The starting design is an 87-residue minibinder against the ubiquitin-like protein ATG12 from Phaeosphaeria nodorum, and it meets its target with four strands and a helix.

Target sequence: MSAQEERIPEDDDTTEAPLTMAASVVLTNLPRDASKALETAGSLNVQKITVRLHPIGSAPALTQRVFKLSTNQRFDTIVRFLRKRLGVKEHESVFCYVGSVFAPGLDEGVGGLWSGEELVVGYAMAPAFG

Starting binder: NELSEDDFKEVELDVDFLELEDGSVYIEANLKLKDKSGKSYRVDLEVYKDGTVIARAYDENGNPVDIDYLRKLTYFVISLIVKRLNQ

The binder's first strand pairs with the target backbone at K68 and sets side chains against target F67, T77, R80 and F81. Its fourth strand pairs with target V25 and L27. The middle strands meet target L38, G42 and K84, while the helix lies against target V25, L27, A34 and A37.

All structures and binding outcomes here are computed, not measured. Each step edits the parent sequence, meaning the best design so far, and is compared with it.

Q: What would you expect if A55G were applied to the binder's fourth strand?

A: Expect roughly unchanged binding. Binder A55 hydrogen-bonds to target V25 through backbone atoms, and glycine keeps that bond without the methyl group. Elsewhere, binder A57 gains a backbone bond to target A23, while binder E21 and L85 lose contacts. The parent sequence stays.

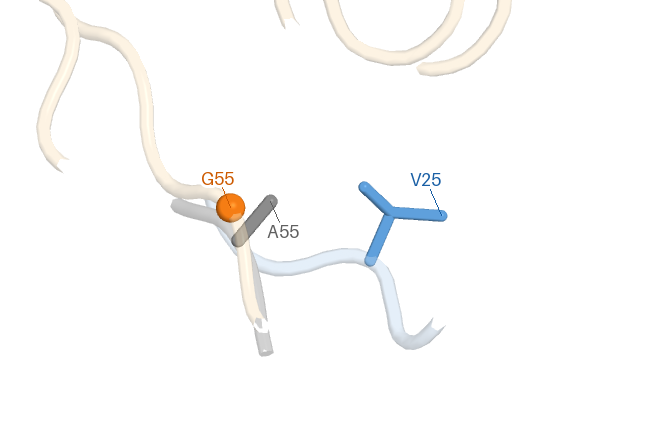
A55G beside target V25, with the old side chain in gray, the new one in orange and the target in blue. Only one of the repeated predictions is pictured each time, with dashes for its possible hydrogen bonds; the text goes by what most predictions agree on, which may be fewer bonds.

Q: Briefly: D14T/E19D and binding?

A: No clear effect is predicted. In the first strand, binder D14 forms a salt bridge with target R80, while E19 forms one with target K48 and pairs with the K68 backbone. Threonine removes a charge and aspartate shortens a side chain. The variant cannot be placed reliably on the target, so contacts cannot explain the tie. Neither edit is kept.

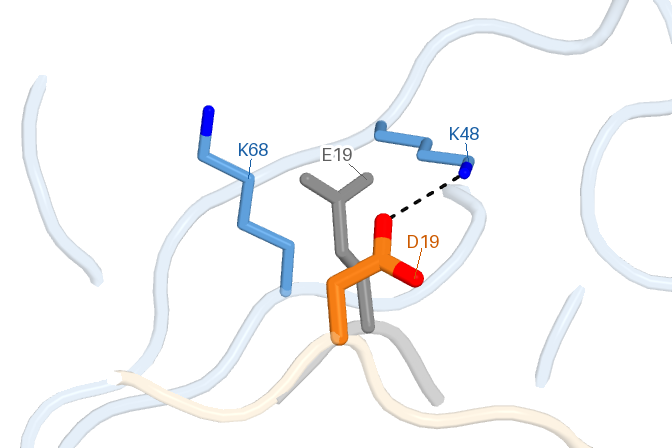
E19D with target K48 and K68.

Q: Can you explain what R71K, in the binder's helix, does to binding?

A: It leaves predicted binding about the same. Binder R71 has no lasting contact with the target, and lysine only grazes target V25. Keeping the positive charge at such a peripheral position plausibly changes little. The parent sequence keeps arginine.

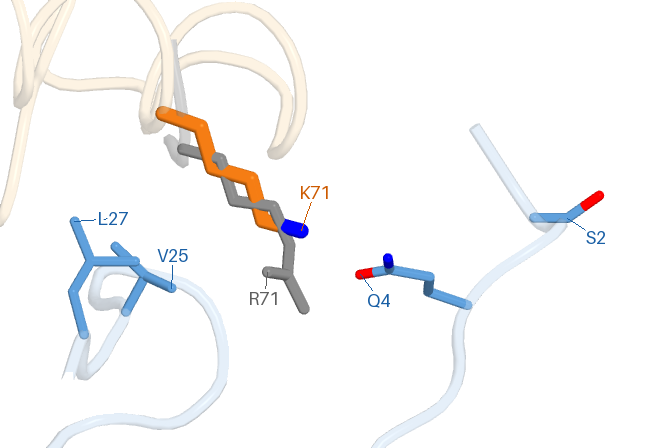
R71K with target S2, Q4, V25 and L27.

Q: Could D14Q/L20Y cost the binder some of its grip?

A: Yes, the modelled grip probably loosens. Glutamine cannot form the salt bridge that binder D14 makes with target R80, and tyrosine adds bulk where binder L20 rests against target Q64 and F81. Either might hurt, but the edits come together and the variant has no trustworthy modelled position. Both are dropped.

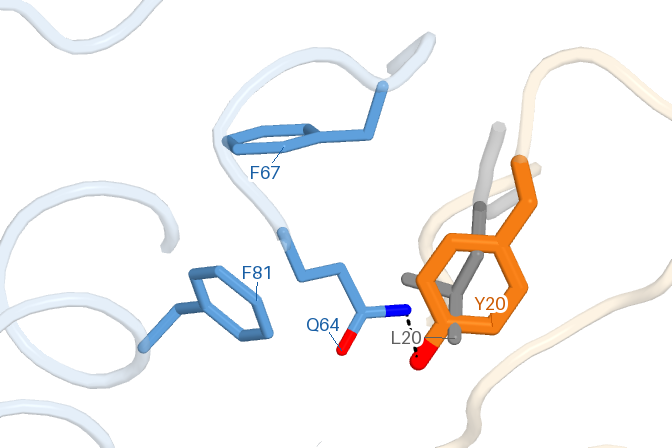
L20Y with target Q64, F67 and F81.

Q: What would you expect if L18F were applied to the binder's first strand?

A: Expect stronger binding. Binder L18 sits against target F67 and F81. Phenylalanine keeps those neighbours and also reaches target L69 and T77. The larger, flat ring likely fills this mostly hydrophobic patch better and suits its aromatic lining. L18F enters the parent sequence.

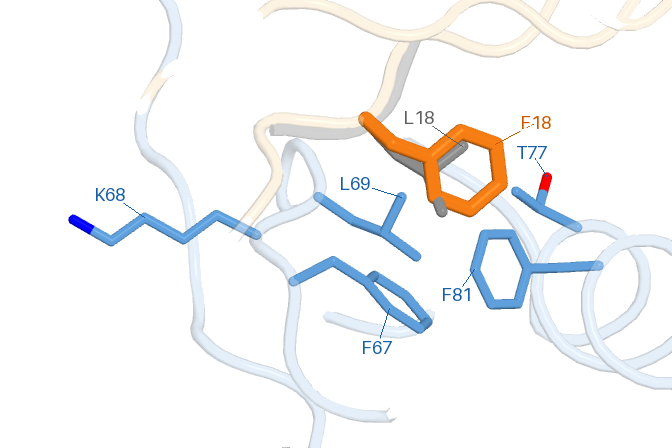
L18F with target F67, L69, T77 and F81.

Q: Briefly: I27Y and binding?

A: The edit is predicted to impair it. Binder I27, in the second strand, makes a hydrophobic contact with target L38. Tyrosine instead leans on target G42 and hydrogen-bonds to the backbone of L38 and G42, while binder E19 loses its salt bridge to target K48. The new polar bonds apparently do not repay what is lost, and I27 stays.

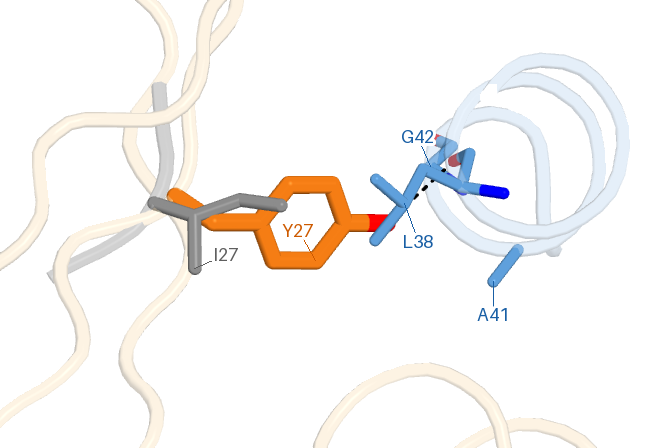
I27Y with target L38, A41 and G42.

Q: Can you explain what Y75L/V82I, in the binder's helix, does to binding?

A: It leaves computed binding roughly unchanged. Leucine gives up the contact of binder Y75 with target L27, while isoleucine meets target A34 just as valine does. The binder shifts, so that its L70 and T74 lose target V25 and L27, while its Y26 and E46 engage target R85. These gains and losses may cancel. Neither edit is carried forward.

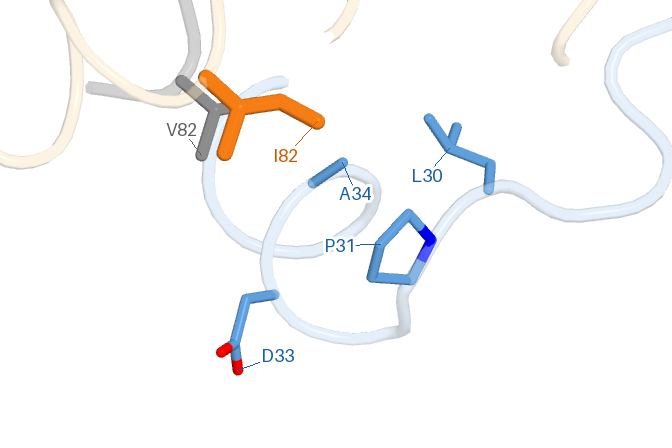
V82I with target L30, P31, D33 and A34.

Q: Could F18M cost the binder some of its grip?

A: Yes, the predicted grip loosens greatly. Binder F18 spans target F67, L69, T77 and F81. Methionine is hydrophobic too, but a slim, flexible chain may be a poor substitute for a rigid ring. The variant's placement is too uncertain to show what contacts remain. F18 stays.

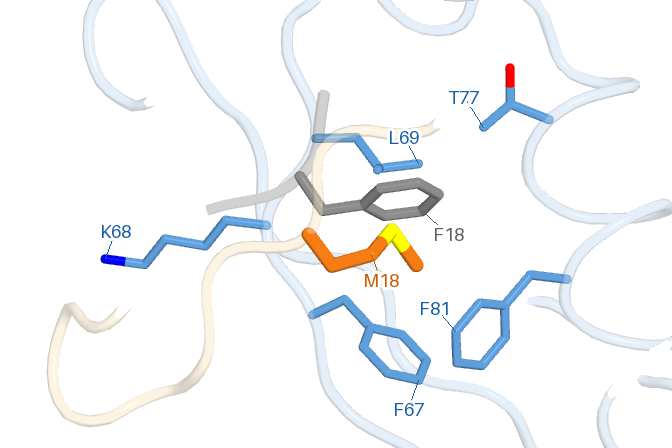
F18M with target F67, L69, T77 and F81.

Q: What would you expect if V25I/A55G were applied to the binder?

A: Expect slightly stronger binding. In the second strand, binder V25 touches target A41 and G42, whereas isoleucine keeps only G42. In this parent sequence, binder A55 merely brushes target A23, S24 and V25; glycine makes the backbone bond to target V25, which binder T74 now also contacts.

The fourth strand may therefore sit more snugly. Still, A55G alone makes little difference in the starting design and V25I is not tried alone, so neither can take the credit. Both enter the parent sequence.

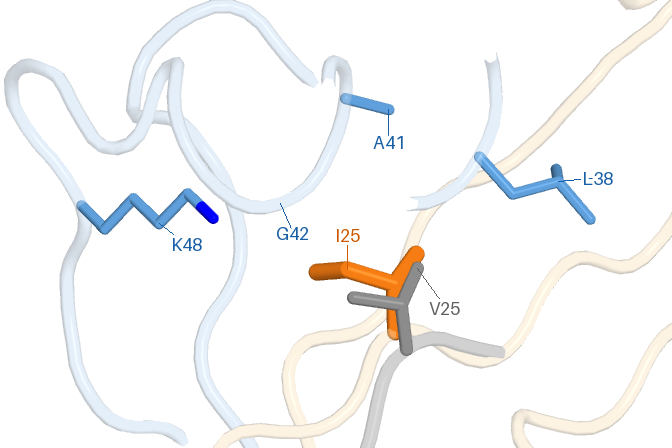
V25I with target L38, A41, G42 and K48.

Q: Briefly: N63L and binding?

A: Next to no effect is expected. Binder N63 lies in a loop with no consistent target partner, and leucine only skims target Q4. A hydrophobic side chain presumably earns little when so little of it is buried. The parent sequence is unchanged.

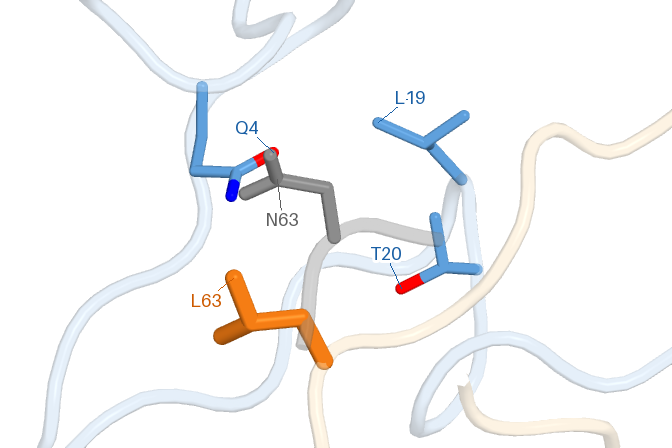
N63L with target Q4, L19 and T20.

Q: Can you explain what F18L does to binding?

A: It sharply impairs predicted binding. Returning to leucine keeps target F67 and F81 but gives up L69 and T77, reversing the earlier gain. Binder L20 picks up target F81, apparently without making up the loss. This supports the idea that the patch needs fuller coverage than leucine gives, and F18 is retained.

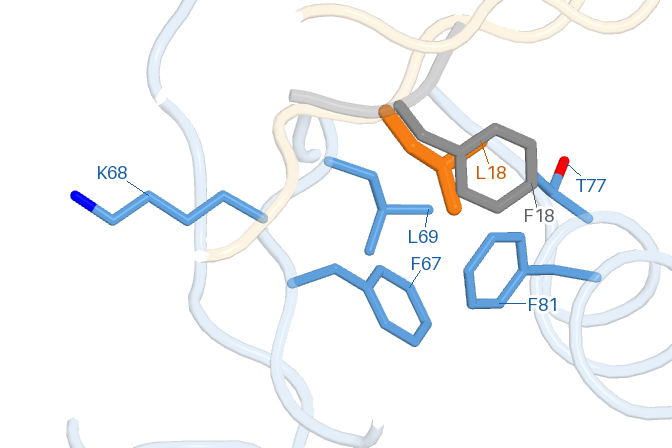
F18L with target F67, L69, T77 and F81.

Q: Could I25Y/P64K cost the binder some of its grip?

A: Yes, the computed grip loosens. Binder I25 rests on target G42; tyrosine spreads to target E39 and S43 as well and hydrogen-bonds to E39. In the loop, lysine keeps the contact of binder P64 with target A23 and adds A17.

Elsewhere, binder E28 and E46 no longer lie closely against target K84, and binder T74 leaves target V25. The bulky ring or the loss of proline's rigidity could unsettle the fit, but the step cannot separate them. Neither edit is kept.

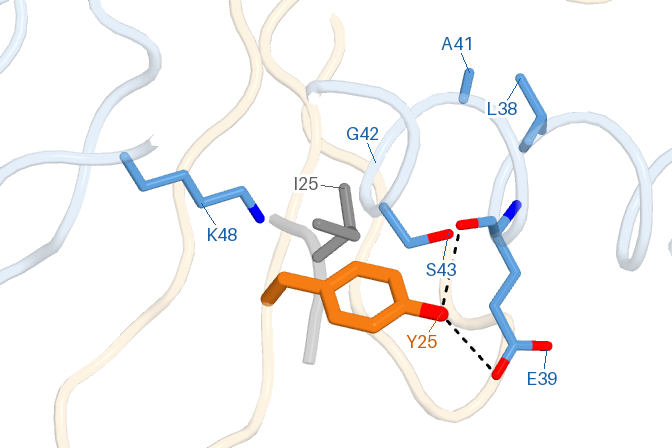
I25Y with target E39, G42 and S43.

Q: What would you expect if Y48F were applied to the binder's third strand?

A: Expect stronger binding. Binder Y48 only just reaches target R85, and phenylalanine has no stable target contact, so direct contacts do not explain the gain. Binder E46 switches its salt bridge from target K84 to R85, binder R56 gains target A23, and binder I81 gains target L38. Removing the hydroxyl may let the interface settle differently. Y48F enters the parent sequence.

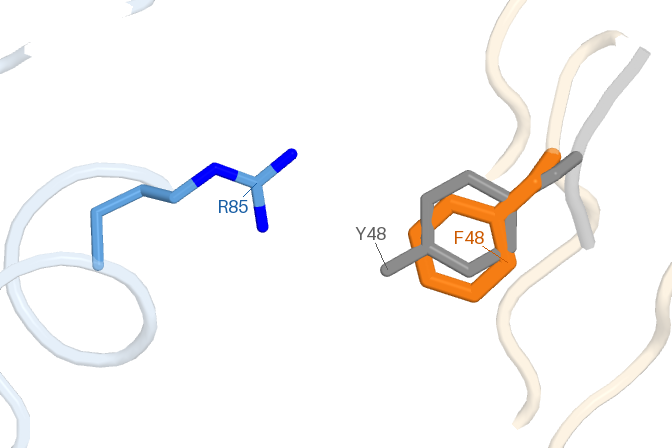
Y48F with target R85.

Q: Briefly: F18I and binding?

A: The edit is predicted to impair it. Isoleucine touches target F67, L69, T77 and F81, as phenylalanine does, so its partners alone do not explain the drop. Binder R56 and I81 also lose their new contacts. Taken with leucine and methionine, the result suggests that the ring's size and flat shape matter beyond hydrophobicity. The edit is dropped.

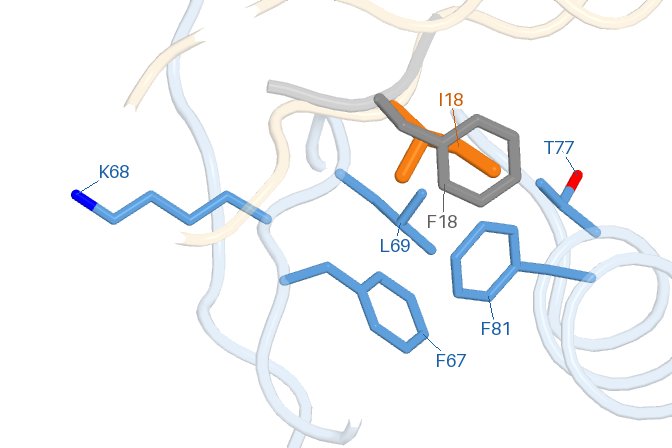
F18I with target F67, L69, T77 and F81.

The best design carries L18F/V25I/Y48F/A55G. It is predicted to bind far better than the starting design, with moderate confidence in its modelled interface.

Final binder: NELSEDDFKEVELDVDFFELEDGSIYIEANLKLKDKSGKSYRVDLEVFKDGTVIGRAYDENGNPVDIDYLRKLTYFVISLIVKRLNQ

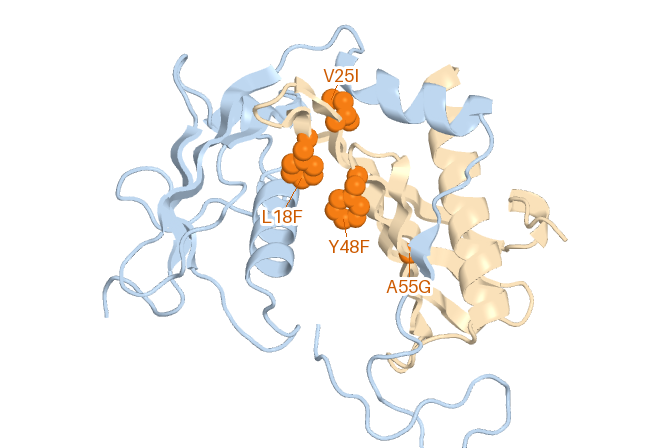
The whole final complex, with the target in pale blue, the binder in pale orange and the side chains that differ from the start as orange spheres.

Against this target, the predictions most clearly favor phenylalanine at binder position 18, covering target F67, L69, T77 and F81. They also favor phenylalanine over tyrosine at binder 48, isoleucine over tyrosine at 27 beside target L38, and, slightly, I25 together with G55.

The favored interface pairs backbones on both sides, binder E19 with target K68, and binder V53 and G55 with target L27 and V25. Acidic binder residues D14, D16, E19 and E46 face target R74, R80, K48 and R85, while the binder's helix covers hydrophobic target residues including V25, L27 and L38. Most of these contacts are not probed by a single edit.

The predictions argue against leucine, isoleucine or methionine at binder 18, and against trading hydrophobic packing for hydrogen bonds at 27. Tyrosine at binder 20 or 25 also calls for caution, though each appears only alongside another edit.